# Side-chain swaps in a minibinder against a DUF2155 domain-containing protein

Target sequence: MYKRFIILTLLVTAITGLSSCSKKESPPPEPPKEQSSTMQDHPDHVDIQMPPAEHMKVIIPADVKSKWKGVILTVTDKNDLVMKDYTVPISGSLTIPGSKIEVKAGDFLPDLKIDGNIYTTSSSDLLNPAIYIIVNEGGKEIFSGWLFQKFPNIHPFKHQRFGITLKEPVTSL

Starting binder sequence: QSDEDLEDLEDLKELIKEITGESDEDVEEILEEVKNDYPLEFRDIDNSNLFYFLLSIIREIQRRRSQ

Structure prediction before any mutation:
Amino acid sequence: MYKRFIILTLLVTAITGLSSCSKKESPPPEPPKEQSSTMQDHPDHVDIQMPPAEHMKVIIPADVKSKWKGVILTVTDKNDLVMKDYTVPISGSLTIPGSKIEVKAGDFLPDLKIDGNIYTTSSSDLLNPAIYIIVNEGGKEIFSGWLFQKFPNIHPFKHQRFGITLKEPVTSL
Amino acid sequence: QSDEDLEDLEDLKELIKEITGESDEDVEEILEEVKNDYPLEFRDIDNSNLFYFLLSIIREIQRRRSQ
């Protein structure tokens, strides 16, 4: 497509996808600005939505996958500015004490690369470490995606009380 | 503010380079073209959509490689 039209169409589509349902109906409605309604990301915005991370595939070489058993997540409680480290198994979860927040850890990539719709790693070395997480509050998913150890600002978990960042992976629990 | 926005943009560029292996110059060129061609979309980037913007840049880089 001319002048990167395809990239910007995807971006605009994602943004306009938030504009909501035009009809009354139940079909695929959606919502507005926030991820409030059911899948929210759906909407009638005609676009080809750039899929959220859940539409991408993850391919990890077996030796890399077997090396890393978990991650340490730093949880900041903004109410008292206390930071605590939690070791979370890959494919395991953490419930932040005193809250309804559950953090599920998915795959860990020591050197995250993207090839098309595939997340993978080019090395077992920690060159660009990232952990996929899903955060539920009171049983409702409020965040999903990659946290980057070296770039915590790129896809931060945003919450009025808690911050969550990737500190490092571990080879044993 | 502009200092925080500049740091986020530098982090974005650095992560694009880590993910793709592209040079500083090539990443700057693509970002400048996007800014020039789609200034309103570029202006509306914030932390809530920064990752999706990154994915769009990576797809464009991959598209250019297939030329």
């Amino acid at each position: 497509m001319y002048k990167r039209f395809i990239i910007l169409t995807l971006l605009v589509t994602a943004i306009t996808g938030l504009s909501s349902c035009s009809k009354k109906e139940s079909p695929p409605p959606e919502p507005p600005k926030e991820q409030s309604s059911t899948m929210q990301d759906h909407p009638d915005h005609v676009d080809i939505q750039m899929p959220p991370a859940e539409h991408m595939k993850v391919i990890i070489p077996a030796d890399v996958k077997s090396k890393w058993k978990g991650v340490i997540l730093t949880v900041t409680d903004k109410n008292d500015l206390v930071m605590k480290d939690y070791t979370v198994p890959i494919s395991g979860s953490l419930t932040i004490p005193g809250s309804k927040i559950e953090v599920k850890a998915g795959d860990f990539l020591p050197d995250l690369k993207i090839d098309g719709n595939i997340y993978t790693t080019s090395s077992s070395d920690l060159l660009n470490p990232a952990i996929y997480i899903i955060v539920n509050e009171g049983g409702k998913e409020i965040f999903s995606g990659w946290l980057f150890q070296k770039f915590p600002n790129i896809h931060p978990f945003k919450h009025q009380r808690f911050g969550i960042t990737l500190k490092e992976p571990v080879t044993s629990l | 503010q502009s200092d925080e926005d500049l740091e986020d943009l530098e982090d974005l560029k650095e992560l694009i380079k880590e993910i793709t292996g592209e040079s500083d110059e090539d990443v700057e060129e693509i970002l400048e073209e996007v800014k020039n061609d789609y200034p309103l979309e570029f202006r509306d980037i914030d932390n809530s959509n920064l990752f999706y913007f990154l994915l769009s840049i990576i797809r464009e880089i991959q598209r250019r490689r297939s030329q």

The target is a DUF2155 domain-containing protein from Nitrospirota, or possibly one domain of it. The binder is a 67-residue helical miniprotein. Its helix 1 initially lies against target F148, F151, I154 and the L112–I114 strand, while helix 4 reaches from target K158 and H155 to M50 and G116.

All structures and outcomes here are computed predictions, and none has been tested experimentally. Each variant is built on, and compared with, the incumbent, meaning the best design so far.

## 1. L15Q and E60D

Binder L15, in helix 1, packs against target F148, F151 and I154. E60, in helix 4, has no consistent partner. Computed binding goes down sharply, and the starting design stays. The variant cannot be placed reliably on the target. The likelier cause is the polar glutamine, which would pay a desolvation cost among hydrophobic side chains, although the two swaps are not separated.

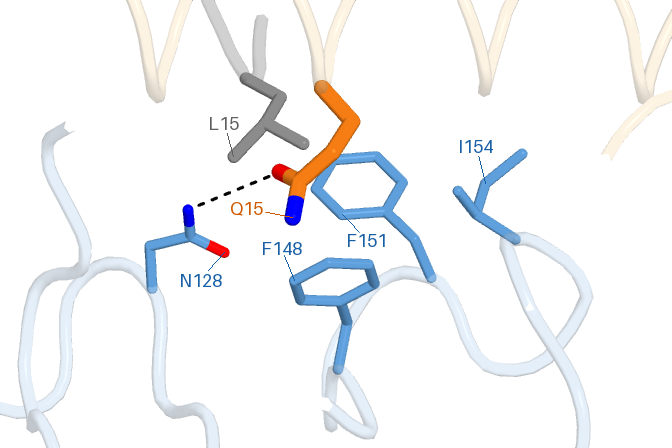
L15Q near target F148, F151 and I154, with the old side chain gray, the new one orange and target residues blue. Each close-up shows one of several predicted models, with close polar atoms joined by dashes; the text counts only contacts that most of the models share.

## 2. L12S and L15H

Both binder leucines touch target I154, and L15 also meets F148 and F151. The pair of swaps is predicted to be very harmful and is discarded. Again no dependable pose emerges. Serine is small and histidine fairly polar, so together they probably strip helix 1 of much of its hydrophobic face.

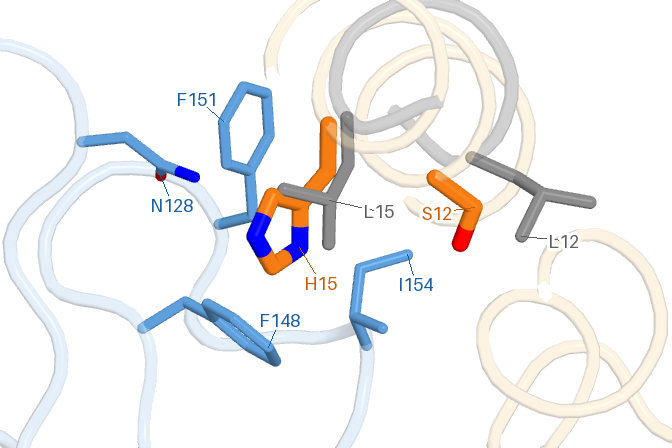
L15H and L12S, laid onto the earlier design's pose, near target F148, F151 and I154.

## 3. F51N and Q62R

In helix 4, F51 rests on target F148 and H155, while Q62 touches target D115 and hydrogen-bonds to the backbone of I114 and G116. Predicted affinity falls, so neither swap is kept. In a shifted pose, N51 hydrogen-bonds to the backbone of target S144. R62 retains the bond to I114 and forms a salt bridge with D115. These polar contacts apparently fail to replace the lost aromatic packing.

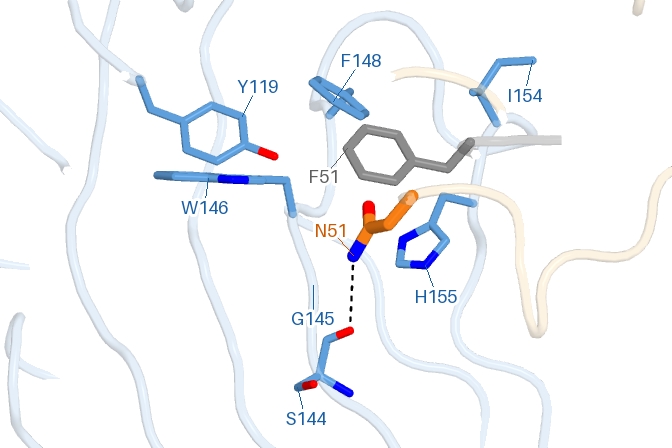
F51N among target S144, F148, I154 and H155.

## 4. L12F and R59L

Binder L12 packs on target I154, and R59, in helix 4, only grazes target L10. Predicted binding is reduced, leaving the incumbent in place. The binder moves, F12 merely brushes I154, and L59 finds no lasting partner. A rigid ring may fit less well than leucine at position 12, but the loss of arginine could also contribute.

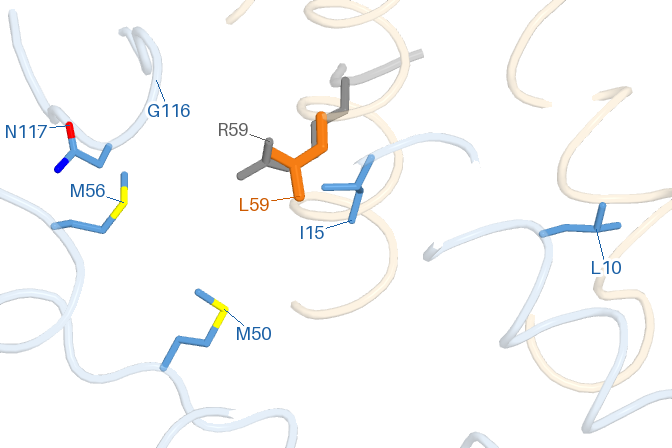
R59L near target L10, M56 and N117.

## 5. E41Q and R59S

Binder E41, in helix 3, makes no regular contact, and R59 has only its faint one with target L10. Computed binding holds about level, and the variant is not adopted. Neither new residue engages the target, though a change of pose gives binder F51 a backbone hydrogen bond with target I154. The arginine seems dispensable at this stage, which points toward L12F as the cause of the previous loss.

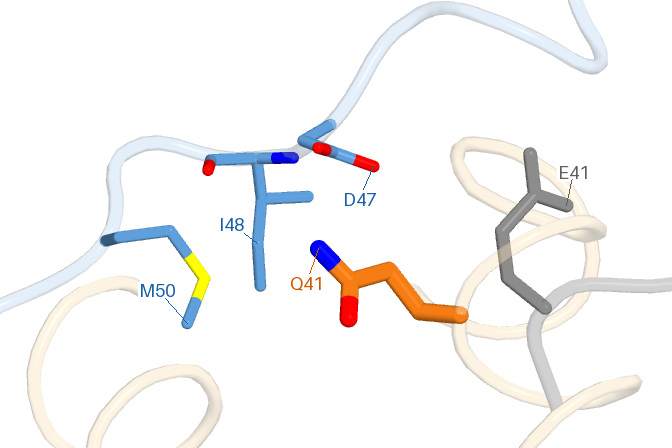
E41Q near target D47, I48 and M50, with the old binder laid onto the new pose.

## 6. D8H and E41R

Binder D8, in helix 1, lightly touches target N153 and I154, whereas E41 has no stable contact. The swaps are predicted to be harmless, but do not displace the incumbent. The pose shifts, H8 packs on N153, and R41 stays unengaged. Reversing the charge at position 41 probably matters little because neither side chain has a steady partner.

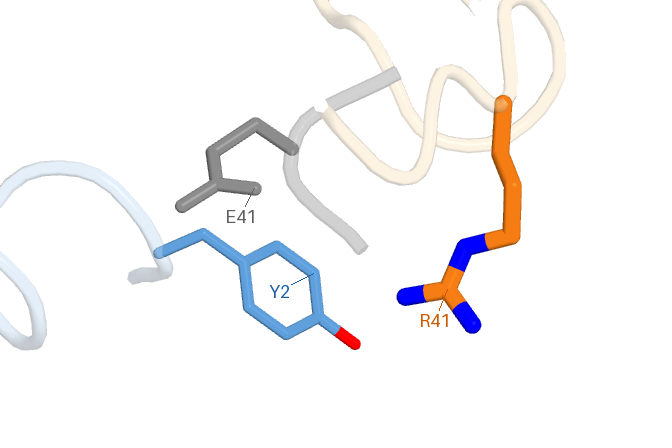
E41R near target Y2, with the old binder laid onto the new pose.

## 7. S56I and R64Y

Neither S56 nor R64, both in helix 4, holds a contact with the target. Predicted binding is essentially unchanged, and the starting design remains. After a shift in pose, I56 still has no partner, while Y64 lies against target K3 and R4. Tyrosine can pack on the aliphatic stems of basic residues, but this peripheral contact brings no evident benefit.

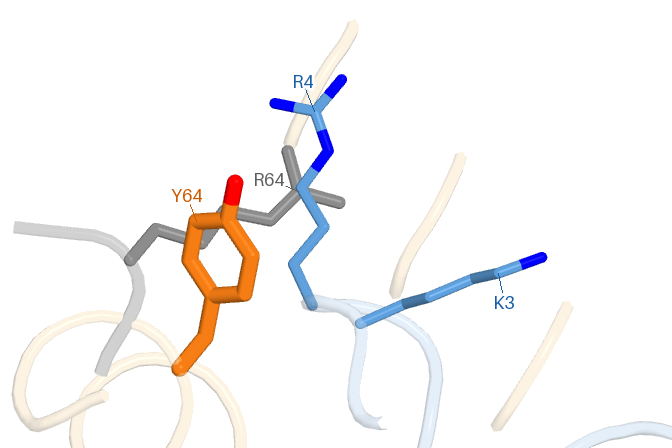
R64Y beside target K3 and R4.

## 8. D37K and L55R

Binder D37, in helix 2, has no regular partner, while L55, in helix 4, packs on target M50. Predicted affinity falls steeply, and the variant is rejected. The binder repositions, with K37 still unengaged and R55 only skimming target M50, P51 and P52. Binder N47 gains contact with target H155. Placing a charge against a nonpolar methionine and proline patch is the more plausible cause, though D37K is not excluded.

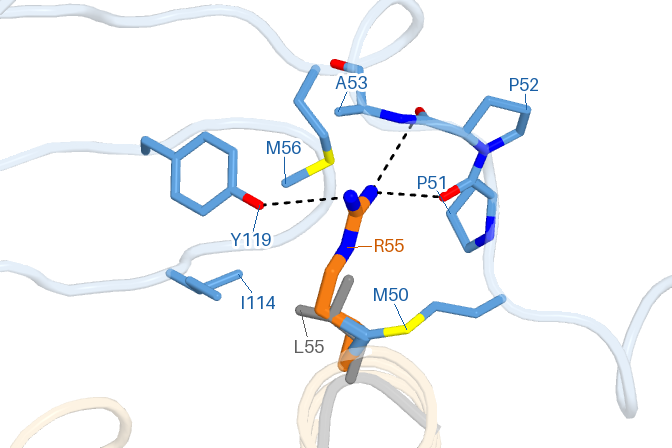
L55R near target M50, P51, P52 and I114.

## 9. F53L and R63M

In helix 4, F53 has no consistent target contact and R63 just reaches target I6. Computed binding scarcely moves, so the incumbent stands. L53 now packs on target I48, and M63 grazes G116. The altered pose adds a backbone hydrogen bond from binder I19 to target I114 and a salt bridge from binder D46 to target K158, but binder L50 leaves target I154. Such gains and losses may cancel.

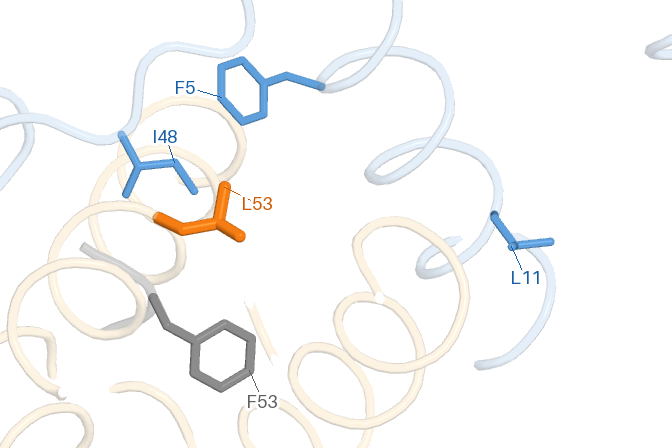
F53L near target F5, L11 and I48.

## 10. L12I and R59E

These swaps revisit binder L12, which sits on target I154, and R59, which brushes target L10. Computed binding goes down, and both are dropped. I12 still packs on I154 in a shifted pose, and E59 has no firm contact, so the contacts do not explain the loss. Beta-branched isoleucine may suit the helix less well, or the charge reversal may be unfavorable.

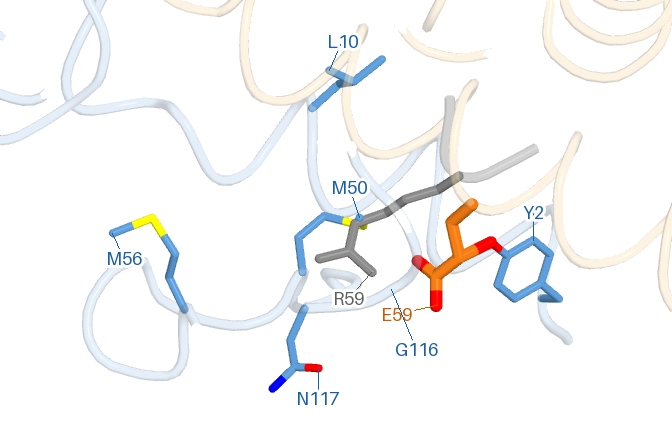
R59E near target L10, M56 and N117.

## 11. L15W and E41W

Binder L15 lies on target F148, F151 and I154, and E41 lacks a steady partner. Predicted affinity stays roughly where it was, and neither tryptophan is carried forward. W15 keeps the leucine's contacts and extends to target I114. W41 packs on target H45 and V46 and hydrogen-bonds to the H45 backbone. As the pose adjusts, binder L55 replaces I58 against target I114. Taken with the glutamine and histidine variants, this suggests that position 15 needs hydrophobicity more than an exact size.

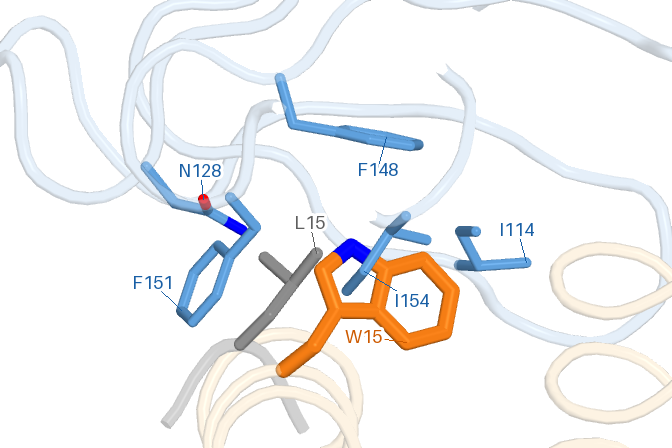
W15, from the L15W swap, among target I114, F148, F151 and I154.

## 12. E7H and Y38V

Binder E7, in helix 1, and Y38, in a loop, both lack persistent target contacts. The effect on predicted binding is negligible, and the incumbent is retained. H7 and V38 are equally unengaged, which probably explains the tolerance. The pose drifts, bringing binder F51 onto target M50 and taking binder D11 off target I154.

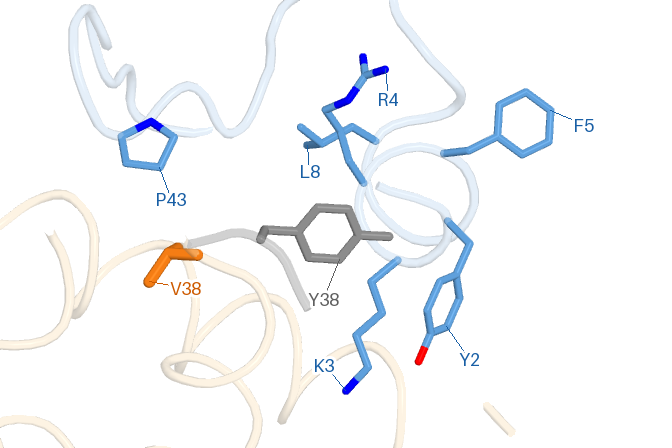
Y38V near target K3, R4, F5 and L8.

## 13. E18L and D44S

Binder E18, in helix 1, packs on target F151, forms a salt bridge with K150 and makes a backbone hydrogen bond to K113. It also sits close to the like-charged target D111. Binder D44, in helix 3, has no regular contact. Predicted binding is improved, and this variant becomes the incumbent.

Binder L18 keeps the backbone bond and packs on target N128 and F151, while S44 remains unengaged. Relieving the repulsion and setting a nonpolar side chain beside F151 plausibly outweigh the lost salt bridge, although D44S may share the credit.

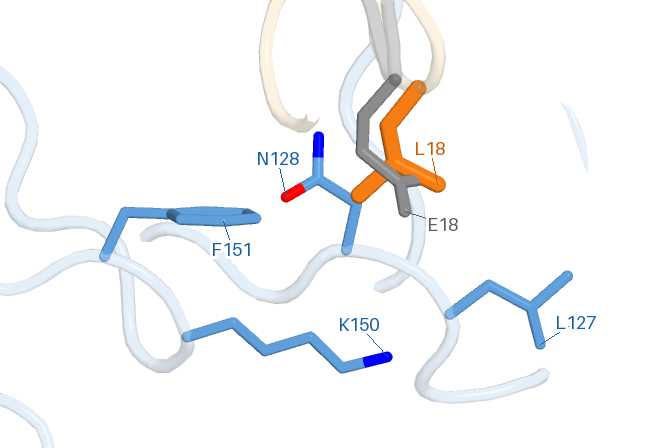
E18L near target N128, K150 and F151.

## 14. I45L and L50K

Binder I45, in a loop, has no stable partner, and L50, in helix 4, packs on target I154. Predicted affinity rises, and both swaps join the incumbent. L45 only grazes target L18, and K50 makes no sustained contact, so the new side chains do not directly explain the gain.

The pose changes, however. Binder I19 gains a backbone hydrogen bond with target I114 and packing on F148, and binder T20 settles on I114. Binder F51 leaves target H155, and Q62 loses its contacts with I114 and D115. A closer seating of helix 1 may be responsible, though the backbone bond also appears in variant 9 without net benefit.

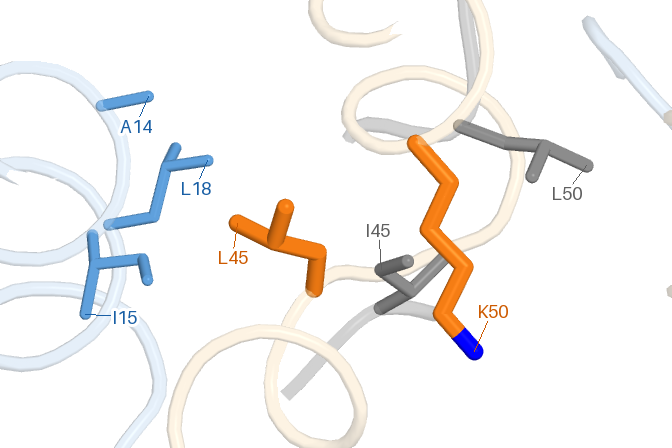
I45L and L50K, with the old binder laid onto the new pose, shown with target A14, I15 and L18.

## 15. I19A and S56G

Binder I19 now packs on target L112, K113, I114 and F148, and shares a backbone hydrogen bond with I114. S56 faintly touches target Q49. The swaps are predicted to be harmful and are not kept. A19 preserves the backbone bond but packs only on I114, and G56 brushes target I48. The binder shifts, losing the hydrogen bonds from its S48 side chain and Y52 to target I154 and H155, respectively. Alanine probably underfills the site, while glycine may weaken helix 4.

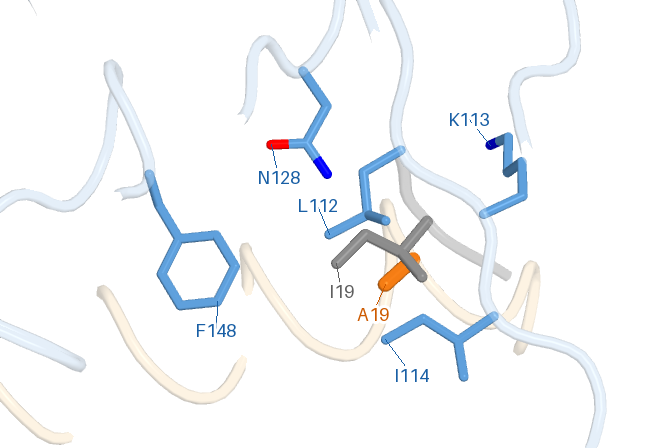
I19A near target L112, K113, I114 and F148.

## 16. I16L and S48A

Binder I16, in helix 1, has no consistent target contact. S48, in helix 4, hydrogen-bonds to the backbone of target I154 through both its own backbone and its hydroxyl. Computed binding is about the same, so the incumbent stays. L16 remains unengaged, and A48 keeps the backbone bond while packing on target H155. Binder T20 loses touch with target I114. The hydroxyl appears replaceable by a small nonpolar contact.

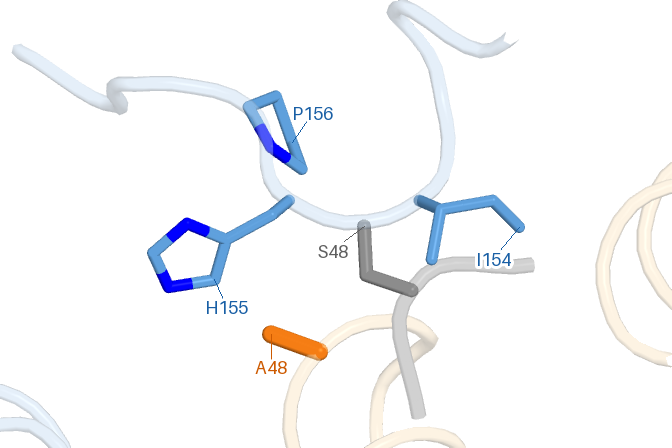
S48A beside target I154, H155 and P156.

## 17. D8E and T20I

In the incumbent, binder D8 hydrogen-bonds to target N153, and T20 rests on target I114. Predicted binding is greatly reduced, and the variant is set aside. Neither E8 nor I20 holds a target contact. The pose shifts, and binder D11 and N47 also lose their hydrogen bonds to N153, while F51, I58 and Q62 regain contacts seen in the starting design. The longer glutamate may disrupt the network around N153, or isoleucine may unseat helix 1. Position 8 tolerates histidine in variant 6, but in a background where the aspartate lacks this bond.

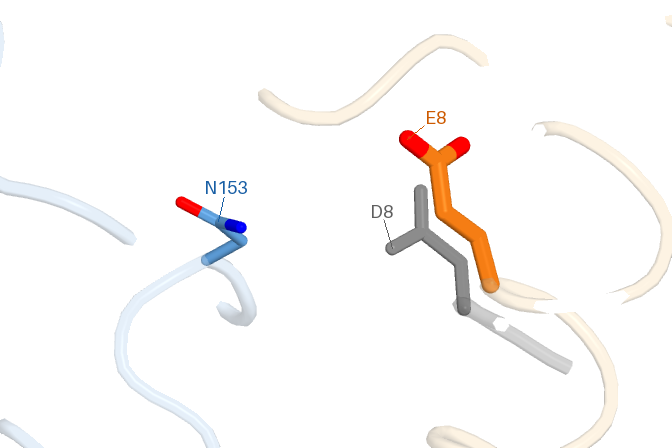
D8E beside target N153.

## Overall best design

The best design is variant 14, carrying E18L, D44S, I45L and L50K. Its predicted binding is far better than that of the starting design, and its interface is modelled with confidence.

Final binder sequence: QSDEDLEDLEDLKELIKLITGESDEDVEEILEEVKNDYPLEFRSLDNSNKFYFLLSIIREIQRRRSQ

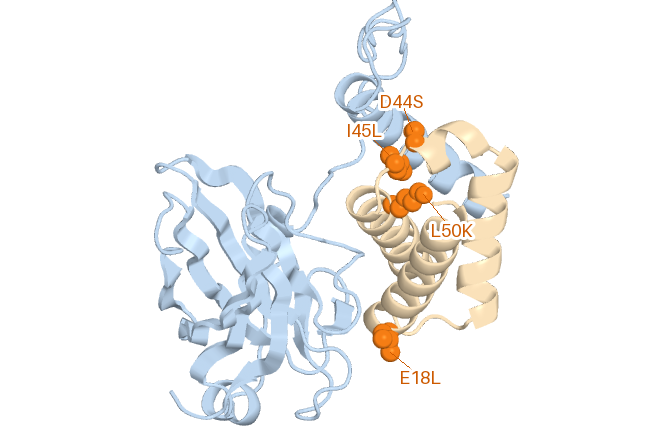
The final complex, with the target pale blue, the binder pale orange and side chains that differ from the start as orange spheres.

## What the predictions favor

The predictions favor hydrophobic coverage of target F148, F151, I154 and the L112–I114 strand. On the binder, this means leucine at 12, leucine or tryptophan at 15, leucine rather than glutamate at 18, and a substantial aliphatic residue at 19. Helix 4 contributes an aromatic at 51 and a nonpolar residue at 55. Because swaps come in pairs, these individual preferences are inferences.

Polar contacts border this core. Binder D8, D11 and N47 bond to target N153, and binder D46 pairs with target K158. Binder positions 19 and 48 make backbone bonds to target I114 and I154, with serine or alanine acceptable at 48. In the final pose, binder Y52 lies on target M50, P51 and H155, and R59 reaches target M56, I114 and N117. Binder V34, Y38, F53 and I57 also cover L10 and L11 of the target's N-terminal helix, though the value of these contacts is not isolated.

The predictions disfavor polar or charged replacements at binder positions 15, 51 and 55, truncation at 19, and an acid near target D111. Even conservative-looking swaps at 12, or at 8 and 20 together, call for caution, and extra contacts at the rim are not by themselves predicted to strengthen binding.